The target is a DUF1642 domain-containing protein from Lacticaseibacillus.

Target sequence: MSEEKIYLIKNDHGEYLTVERTAPWWNSPVGTAVRNIDVALAWAEKYGGHIVTFVEEPKKVVLTKEQAEIVEGAHDFEFPASYISRCNEDEELLMNAYVNGYTLEKEKKYNVKVPKKWSGDDKHYWTKEQDGTLTWAHLINNDCMTPYQQFTLTEIEHYSLQDCERVEIKQEDEK

Starting binder sequence: SDDLIMDIAQFQSIIERLRKESIEVQEEIDNPDEPSAYLESMLSFLRERLEDTMAMMILAKKILAAQ

Here is the predicted structure of the unmutated complex.
């Protein structure tokens, strides 16, 4: 993976040199980065700090599981570019992922409604039991029980729920 | 060399912003809502930063030309 270096100038108080109007010359959380070492040296000489080197990692593309399988297959193949080009997918995206790495798309999860004709209303949802069977219940807002009402597309196919109405669950990242 | 080109582009962007901000401060000096000493200090600060950023861009261009 290609690494690009960037340089910031730091003083003995842990502050970074910045040229932005909104900050003093020295700013604790934000500094002006440069990519050329001779430019960085000139800044350090003028303002009396020392150079701190950071490695700028390429932003990783997000892949589906299927796309990731193609990329991993390409790593096992003698001619990876030929492998990727034959998979009838976005070649630029997959080659980027091959070279720079990727992150997996979070698998979408759904609440799956029980048909109104079975439950008598539209407020019941399929619910997994620990023994692998299904029941139905009102939507539960309880951390311990909420996962039992969440289904991936694979699980929907496994339980033969493809014909049921589903509601996508929006997932938020934790800190 | 690509590093120098990127640094020059960054400095050009900073210079353009500093020039715009200097004009805005000068307009406030001409029609003040704040004490004149404060505004003059801001303008002096912006001009100093502009001069230093221009010097760094010139240095980067000289290094690039030497390659």
């Amino acid at each position: 993976m290609s690494e690009e270096k960037i340089y910031l100038i730091k003083n003995d108080h842990g502050e970074y040199l910045t040229v932005e109007r909104t900050a003093p010359w020295w700013n604790s959380p934000v500094g002006t980065a440069v990519r050329n070492i001779d430019v960085a040296l000139a800044w350090a000489e003028k303002y009396g700090g020392h150079i701190v080197t950071f490695v700028e990692e390429p932003k990783k593309v997000v892949l589906t599981k299927e796309q990731a399988e193609i990329v991993e297959g390409a790593h096992d193949f003698e001619f990876p570019a030929s492998y990727i080009s034959r998979c009838n997918e976005d070649e630029e995206l997959l080659m980027n992922a091959y070279v720079n790495g990727y992150t997996l798309e979070k698998e979408k999860k759904y609440n799956v409604k029980v048909p109104k004709k079975w439950s008598g209303d539209d407020k019941h949802y399929w619910t997994k039991e620990q023994d692998g069977t299904l029941t139905w219940a009102h939507l539960i807002n309880n951390d311990c029980m909420t996962p039992y009402q969440q289904f991936t597309l694979t699980e929907i196919e496994h339980y033969s729920l493809q014909d049921c109405e589903r509601v996508e669950i929006k997932q938020e990242d934790e800190k | 060399s690509d590093d120098l080109i990127m640094d020059i582009a960054q400095f050009q962007s900073i210079i353009e912003r500093l020039r715009k901000e200097s004009i805005e401060v000068q307009e406030e000096i001409d029609n003040p809502d704040e004490p004149s000493a404060y505004l003059e200090s801001m303008l002096s600060f912006l001009r100093e930063r502009l001069e230093d950023t221009m010097a760094m861009m010139i240095l980067a261009k000289k290094i690039l030309a030497a390659q």

All structures and binding effects here are computed, not measured.

How would you tag the candidate with R49M and I63H against the starting design: better, worse or tie? Worse, by prediction. Both changes lie in the binder's second helix. Neither design can be reliably placed on the target, so contacts cannot explain the drop. The starting design remains the baseline.

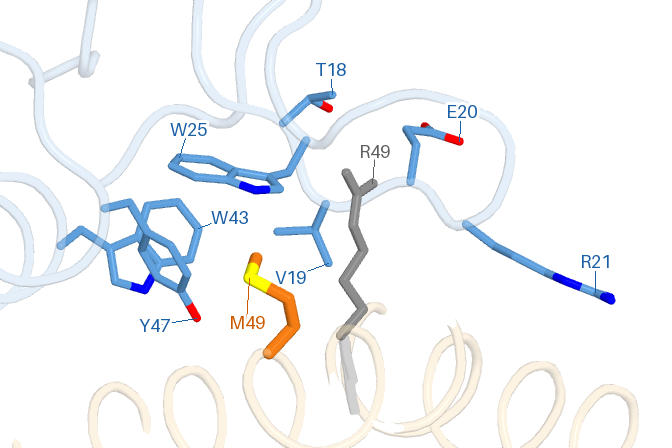
R49M near target Val19, Arg21 and Trp25; close-ups show the old side chain in gray, the new one in orange and target residues in blue. In every panel, a dashed line is a polar contact in that particular model; the text follows the consensus of the predictions, so the two can differ.

Suppose M6W with M42Q is claimed to improve on the baseline. Do you agree? Yes, it is predicted to bind better. A definite binding arrangement emerges, with Trp6, in the first helix, lying against target Arg35 and Gln42, in the second, grazing target Arg21. A broad indole ring suits the flat face of an arginine and may help, though the changes arrive together. Both carry forward.

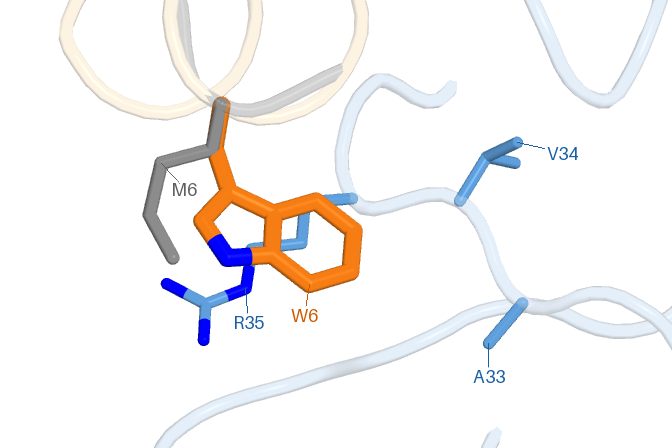
M6W with target Ala33, Val34 and Arg35.

Would W6K with I63R hold the target more firmly than the baseline does? No, less firmly, the prediction says. Binder Trp6 and Ile63 had rested on target Arg35 and Asp38, and now the binder's placement is uncertain. Lysine may be repelled by Arg35, and any attraction between arginine and Asp38 fails to rescue the pair. Neither is kept.

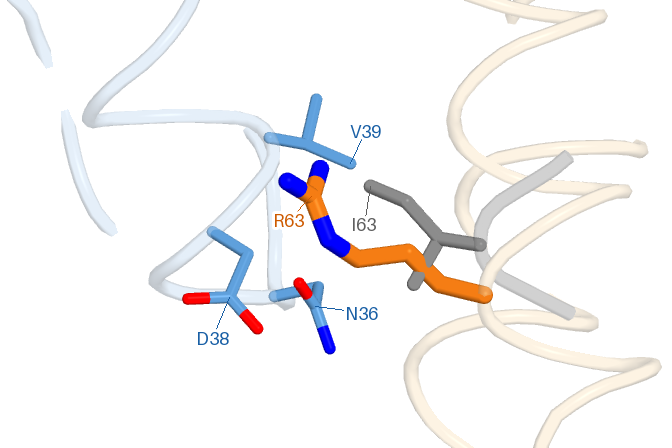
I63R with target Asn36, Asp38 and Val39.

Is T53V with I63F better, worse or a tie? Its predicted binding is better. Binder Thr53 only brushed target Val19, whereas valine, with a methyl replacing the hydroxyl, nestles against it. Phe63 keeps isoleucine's contact with target Asp38 and reaches Val39 too. The added nonpolar contact plausibly outweighs binder Phe45 leaving target Arg21. This becomes the baseline.

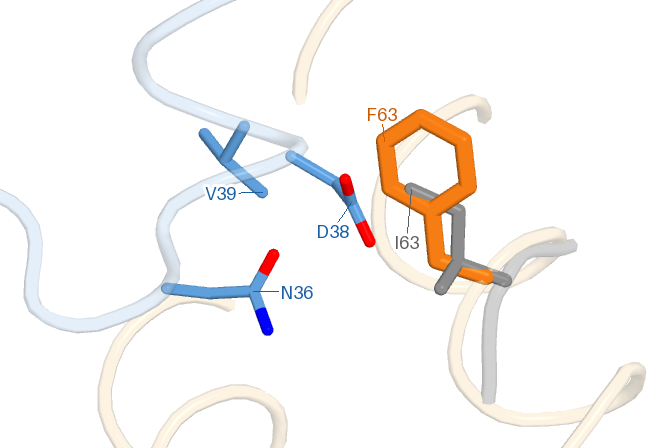
I63F with target Asn36, Asp38 and Val39.

Agree or disagree: D7N with F63L makes a better binder? Disagree; it is predicted to be far worse, with no dependable placement. In the baseline, binder Asp7 touches target Val34 and Arg35 and hydrogen-bonds to the backbone of Arg35 and Asn36. Neutral asparagine may suit that loop less well, while leucine has less reach than Phe63 toward target Val39. Both changes are dropped.

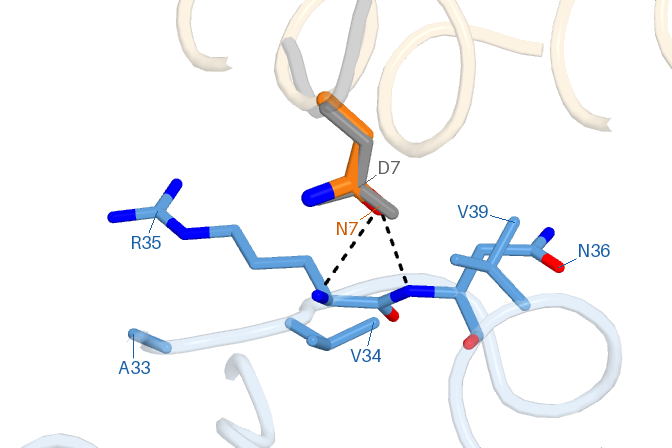
D7N beside target Val34, Arg35 and Asn36.

Do E21R and D52S tighten the hold on the target? No, the predicted hold is about as firm. Binder position 21 makes no lasting contact either way. Ser52 gives up aspartate's salt bridge to target Lys46 and its contact with Trp25, but preserves the hydrogen bond to Tyr47. The salt bridge may therefore be dispensable here. The baseline stands.

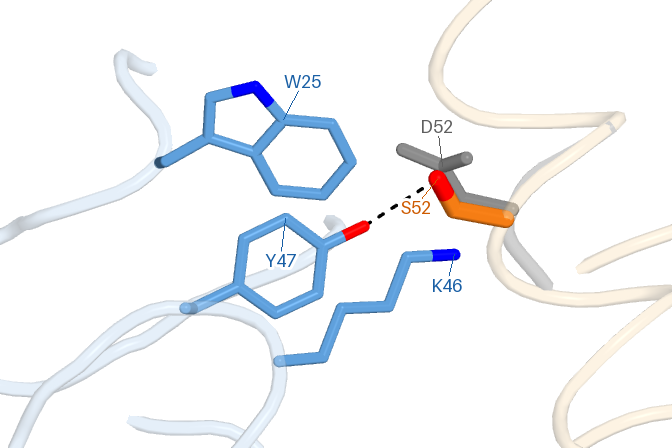
D52S with target Trp25, Lys46 and Tyr47.

Which tag fits R49E with F63V: better, worse or tie? Worse, and by a large predicted margin. Binder Arg49 had lain against target Trp25 and hydrogen-bonded to the backbone of Arg21. Glutamate cannot donate that bond and brings negative charge near target Glu20, while valine is much smaller than Phe63. Either could explain why the binder no longer settles reliably, and neither is retained.

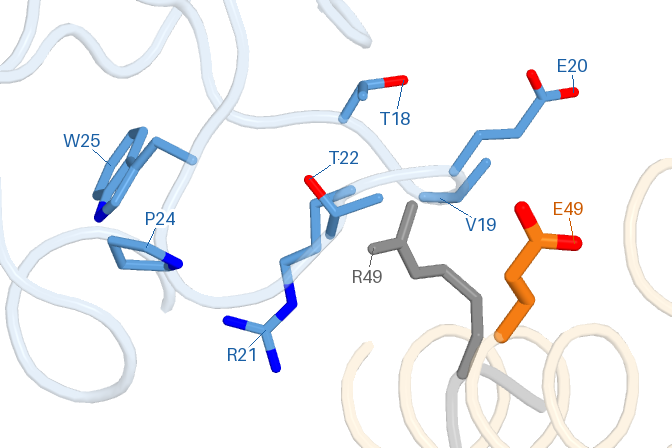
R49E near target Glu20, Arg21 and Trp25.

Would you accept the claim that F11I with M56Y beats the baseline? You should not; predicted binding is much worse and the placement becomes uncertain. Binder Phe11 had covered target Val34, Val39 and Trp43, with Met56 against Ala42 and Trp43. Branched isoleucine or bulky, rigid tyrosine may fit this nonpolar patch poorly. The baseline is unchanged.

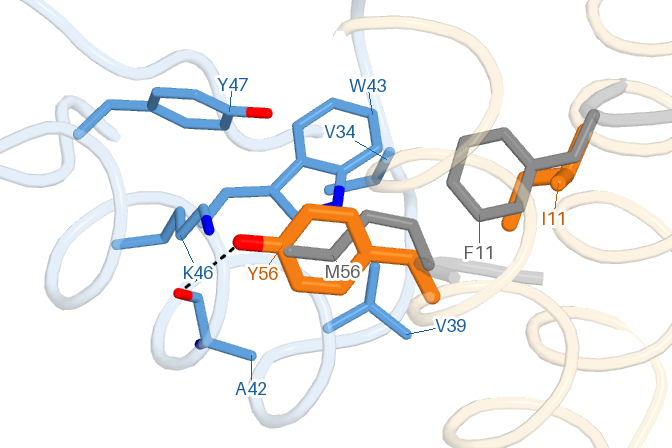
M56Y and F11I with target Val34, Val39, Ala42 and Trp43.

Might W6Q with R49L grip the target more firmly? No, less firmly, as modelled. Gln6 stays against target Arg35 and adds a hydrogen bond to it. Leu49 trades arginine's contacts with target Trp25 and the Arg21 backbone for Val19 and Glu20. Elsewhere, binder Arg17 bonds to the target's Val19 backbone and binder Phe45 regains target Arg21. These gains apparently do not repay the loss of the larger side chains, and the candidate is set aside.

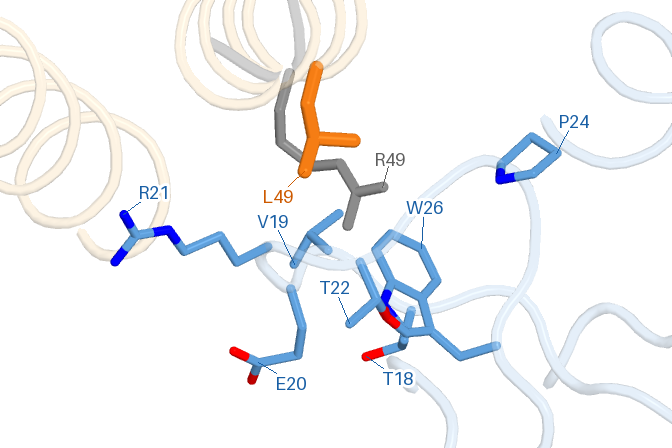
R49L near target Val19, Glu20 and Arg21.

Better, worse or tie for F11L with E21K? Better, according to the prediction. Leu11 only skims target Trp43, where phenylalanine also met Val34 and Val39, and binder position 21 still makes no lasting contact. Binder Trp6 gains target Ala33, while binder Gln10 loses its bond to that residue's backbone. The contacts do not explain the improvement. Both changes join the baseline.

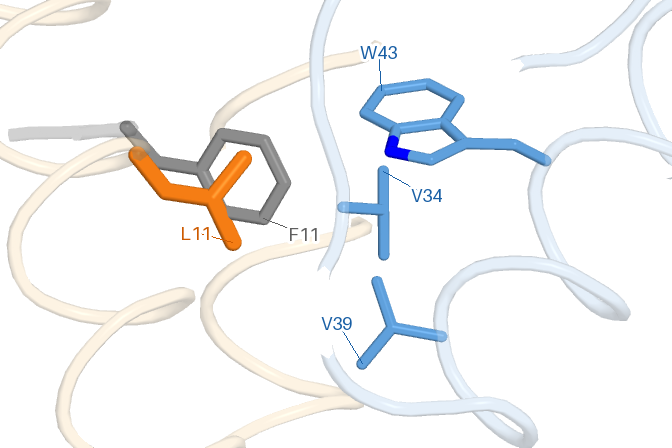
F11L with target Val34, Val39 and Trp43.

The claim is that D7E with D52G binds better; do you agree? Disagree; it is expected to bind far worse, and has no reliable placement. Glutamate keeps Asp7's charge but may be too long for its bonds to the target's Arg35 and Asn36 backbone. Glycine removes Asp52's links to target Lys46 and Tyr47, including the hydrogen bond serine preserved, and may loosen the helix. Both are discarded.

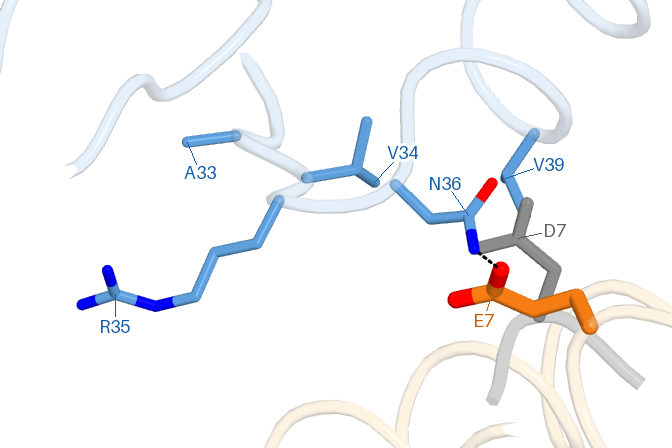
D7E beside target Val34, Arg35 and Asn36.

Is the target bound more firmly with F45N and R49D? No, far less firmly in the prediction. Asn45 loses phenylalanine's contact with target Thr22. Arg49 had rested on target Val19 and Trp25, but short, acidic Asp49 only skims the loop from Val19 to Thr22. Binder Met56 also loses target Val39, although binder Gln10 recovers its bond to target Ala33. As with glutamate earlier, an acid near target Glu20 may be unwelcome. The baseline holds.

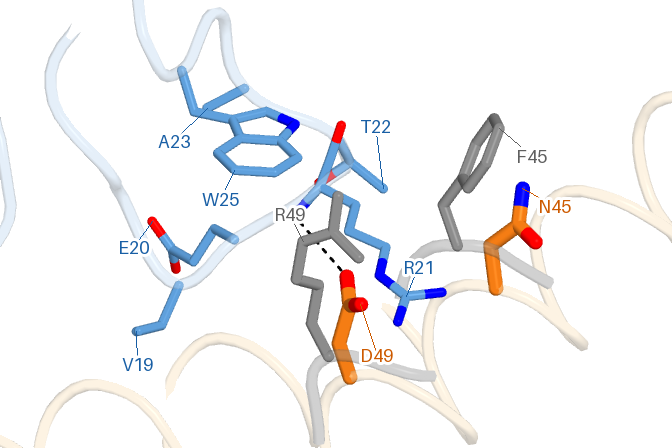
R49D and F45N with target Val19, Glu20, Thr22 and Trp25.

How would you tag R49M with M56R? Much worse, by prediction, with the binder's placement again in doubt. Met49 lacks the charge and hydrogen-bond donors of the arginine that lay against target Val19 and Trp25. Arg56 brings a charge to where methionine met nonpolar target Val39, Ala42 and Trp43, which is probably costly. Neither change is adopted.

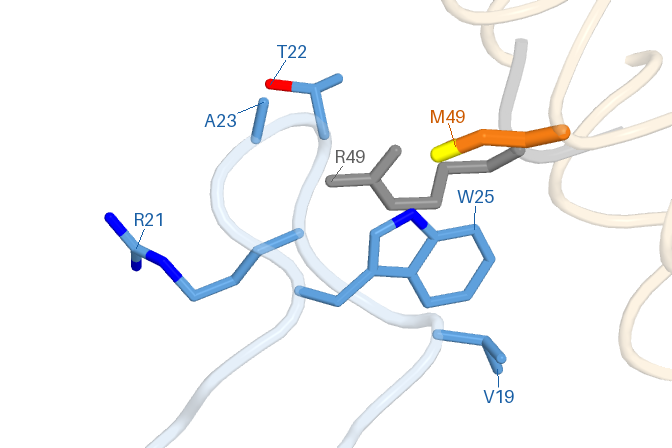
R49M near target Val19, Thr22 and Trp25.

Agree or disagree: S13G with L46Y improves on the baseline? Agree, it is predicted to bind better. Binder position 13 has no lasting contact before or after, and Tyr46 rests on target Thr22 as leucine did. New hydrogen bonds run from binder Lys21 and Arg49 to the target backbone at Glu20 and Thr22, respectively, suggesting a better fit around this loop. Both changes carry forward.

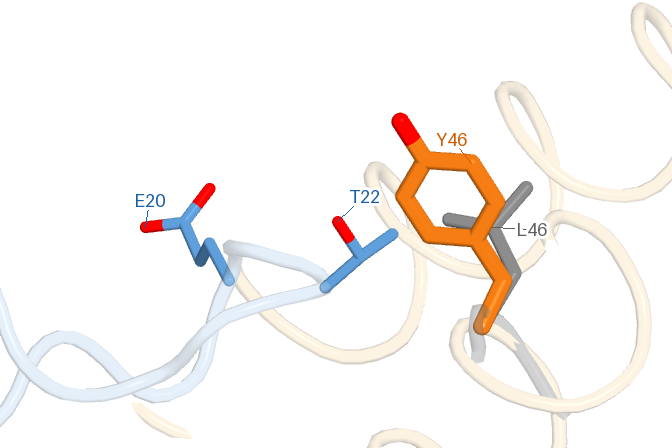
L46Y with target Glu20 and Thr22.

Would F45G with M57K leave the target more firmly bound? Yes, more firmly, as computed. Gly45 only grazes target Thr22, which phenylalanine had pressed against, and binder position 57 makes no lasting contact as methionine or lysine. The ring is evidently dispensable here, but the contacts do not account for the gain. Both changes are kept.

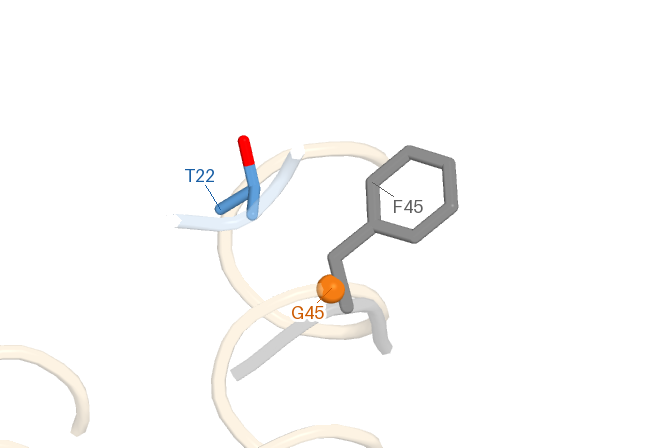
F45G with target Thr22.

This candidate is the best overall, predicted to bind far better than the starting design and with a confidently modelled interface.

Final binder sequence: SDDLIWDIAQLQGIIERLRKKSIEVQEEIDNPDEPSAYLESQLSGYRERLEDVMAMKILAKKFLAAQ

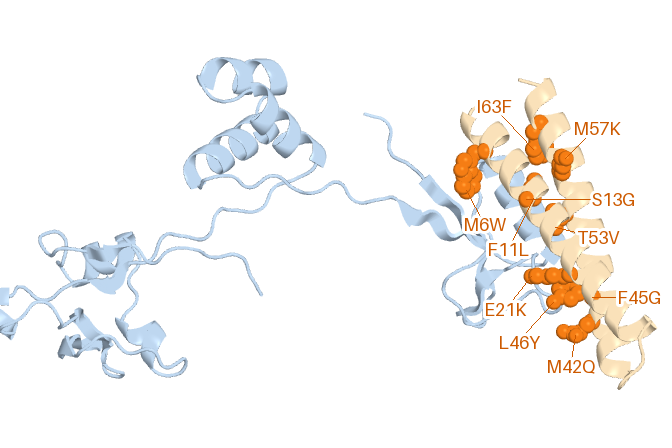
The whole final complex, with the target pale blue, the binder pale orange and side chains that differ from the start as orange spheres.

The predictions favor a binder whose two helices engage two target loops and the helix between Asp38 and Tyr47. At the target loop from Ala33 to Asn36, they favor a broad aromatic ring, binder Trp6, against Arg35, and a short acid, binder Asp7, bonding to the backbone.

Along the target helix, they favor aromatic Phe63 on Asp38 and Val39, and flexible, nonpolar Met56 on Val39, Ala42 and Trp43. Binder position 52 appears to need a hydrogen-bond partner for target Tyr47 more than a salt bridge to Lys46.

At the target loop from Val19 to Thr22, they favor nonpolar Ile14 and Val53 against Val19, Tyr46 on Thr22, and basic side chains. Binder Arg17 forms a salt bridge with target Glu20, Lys21 bonds to its backbone, and Arg49 bonds to target Tyr47 and the Thr22 backbone.

The predictions argue against replacing binder Asp7, Arg49 or Met56, especially with an acid at 49 or a charge at 56, and against giving up the rings at 6 and 63. Every candidate pairs two changes, so these preferences for individual positions remain inferences.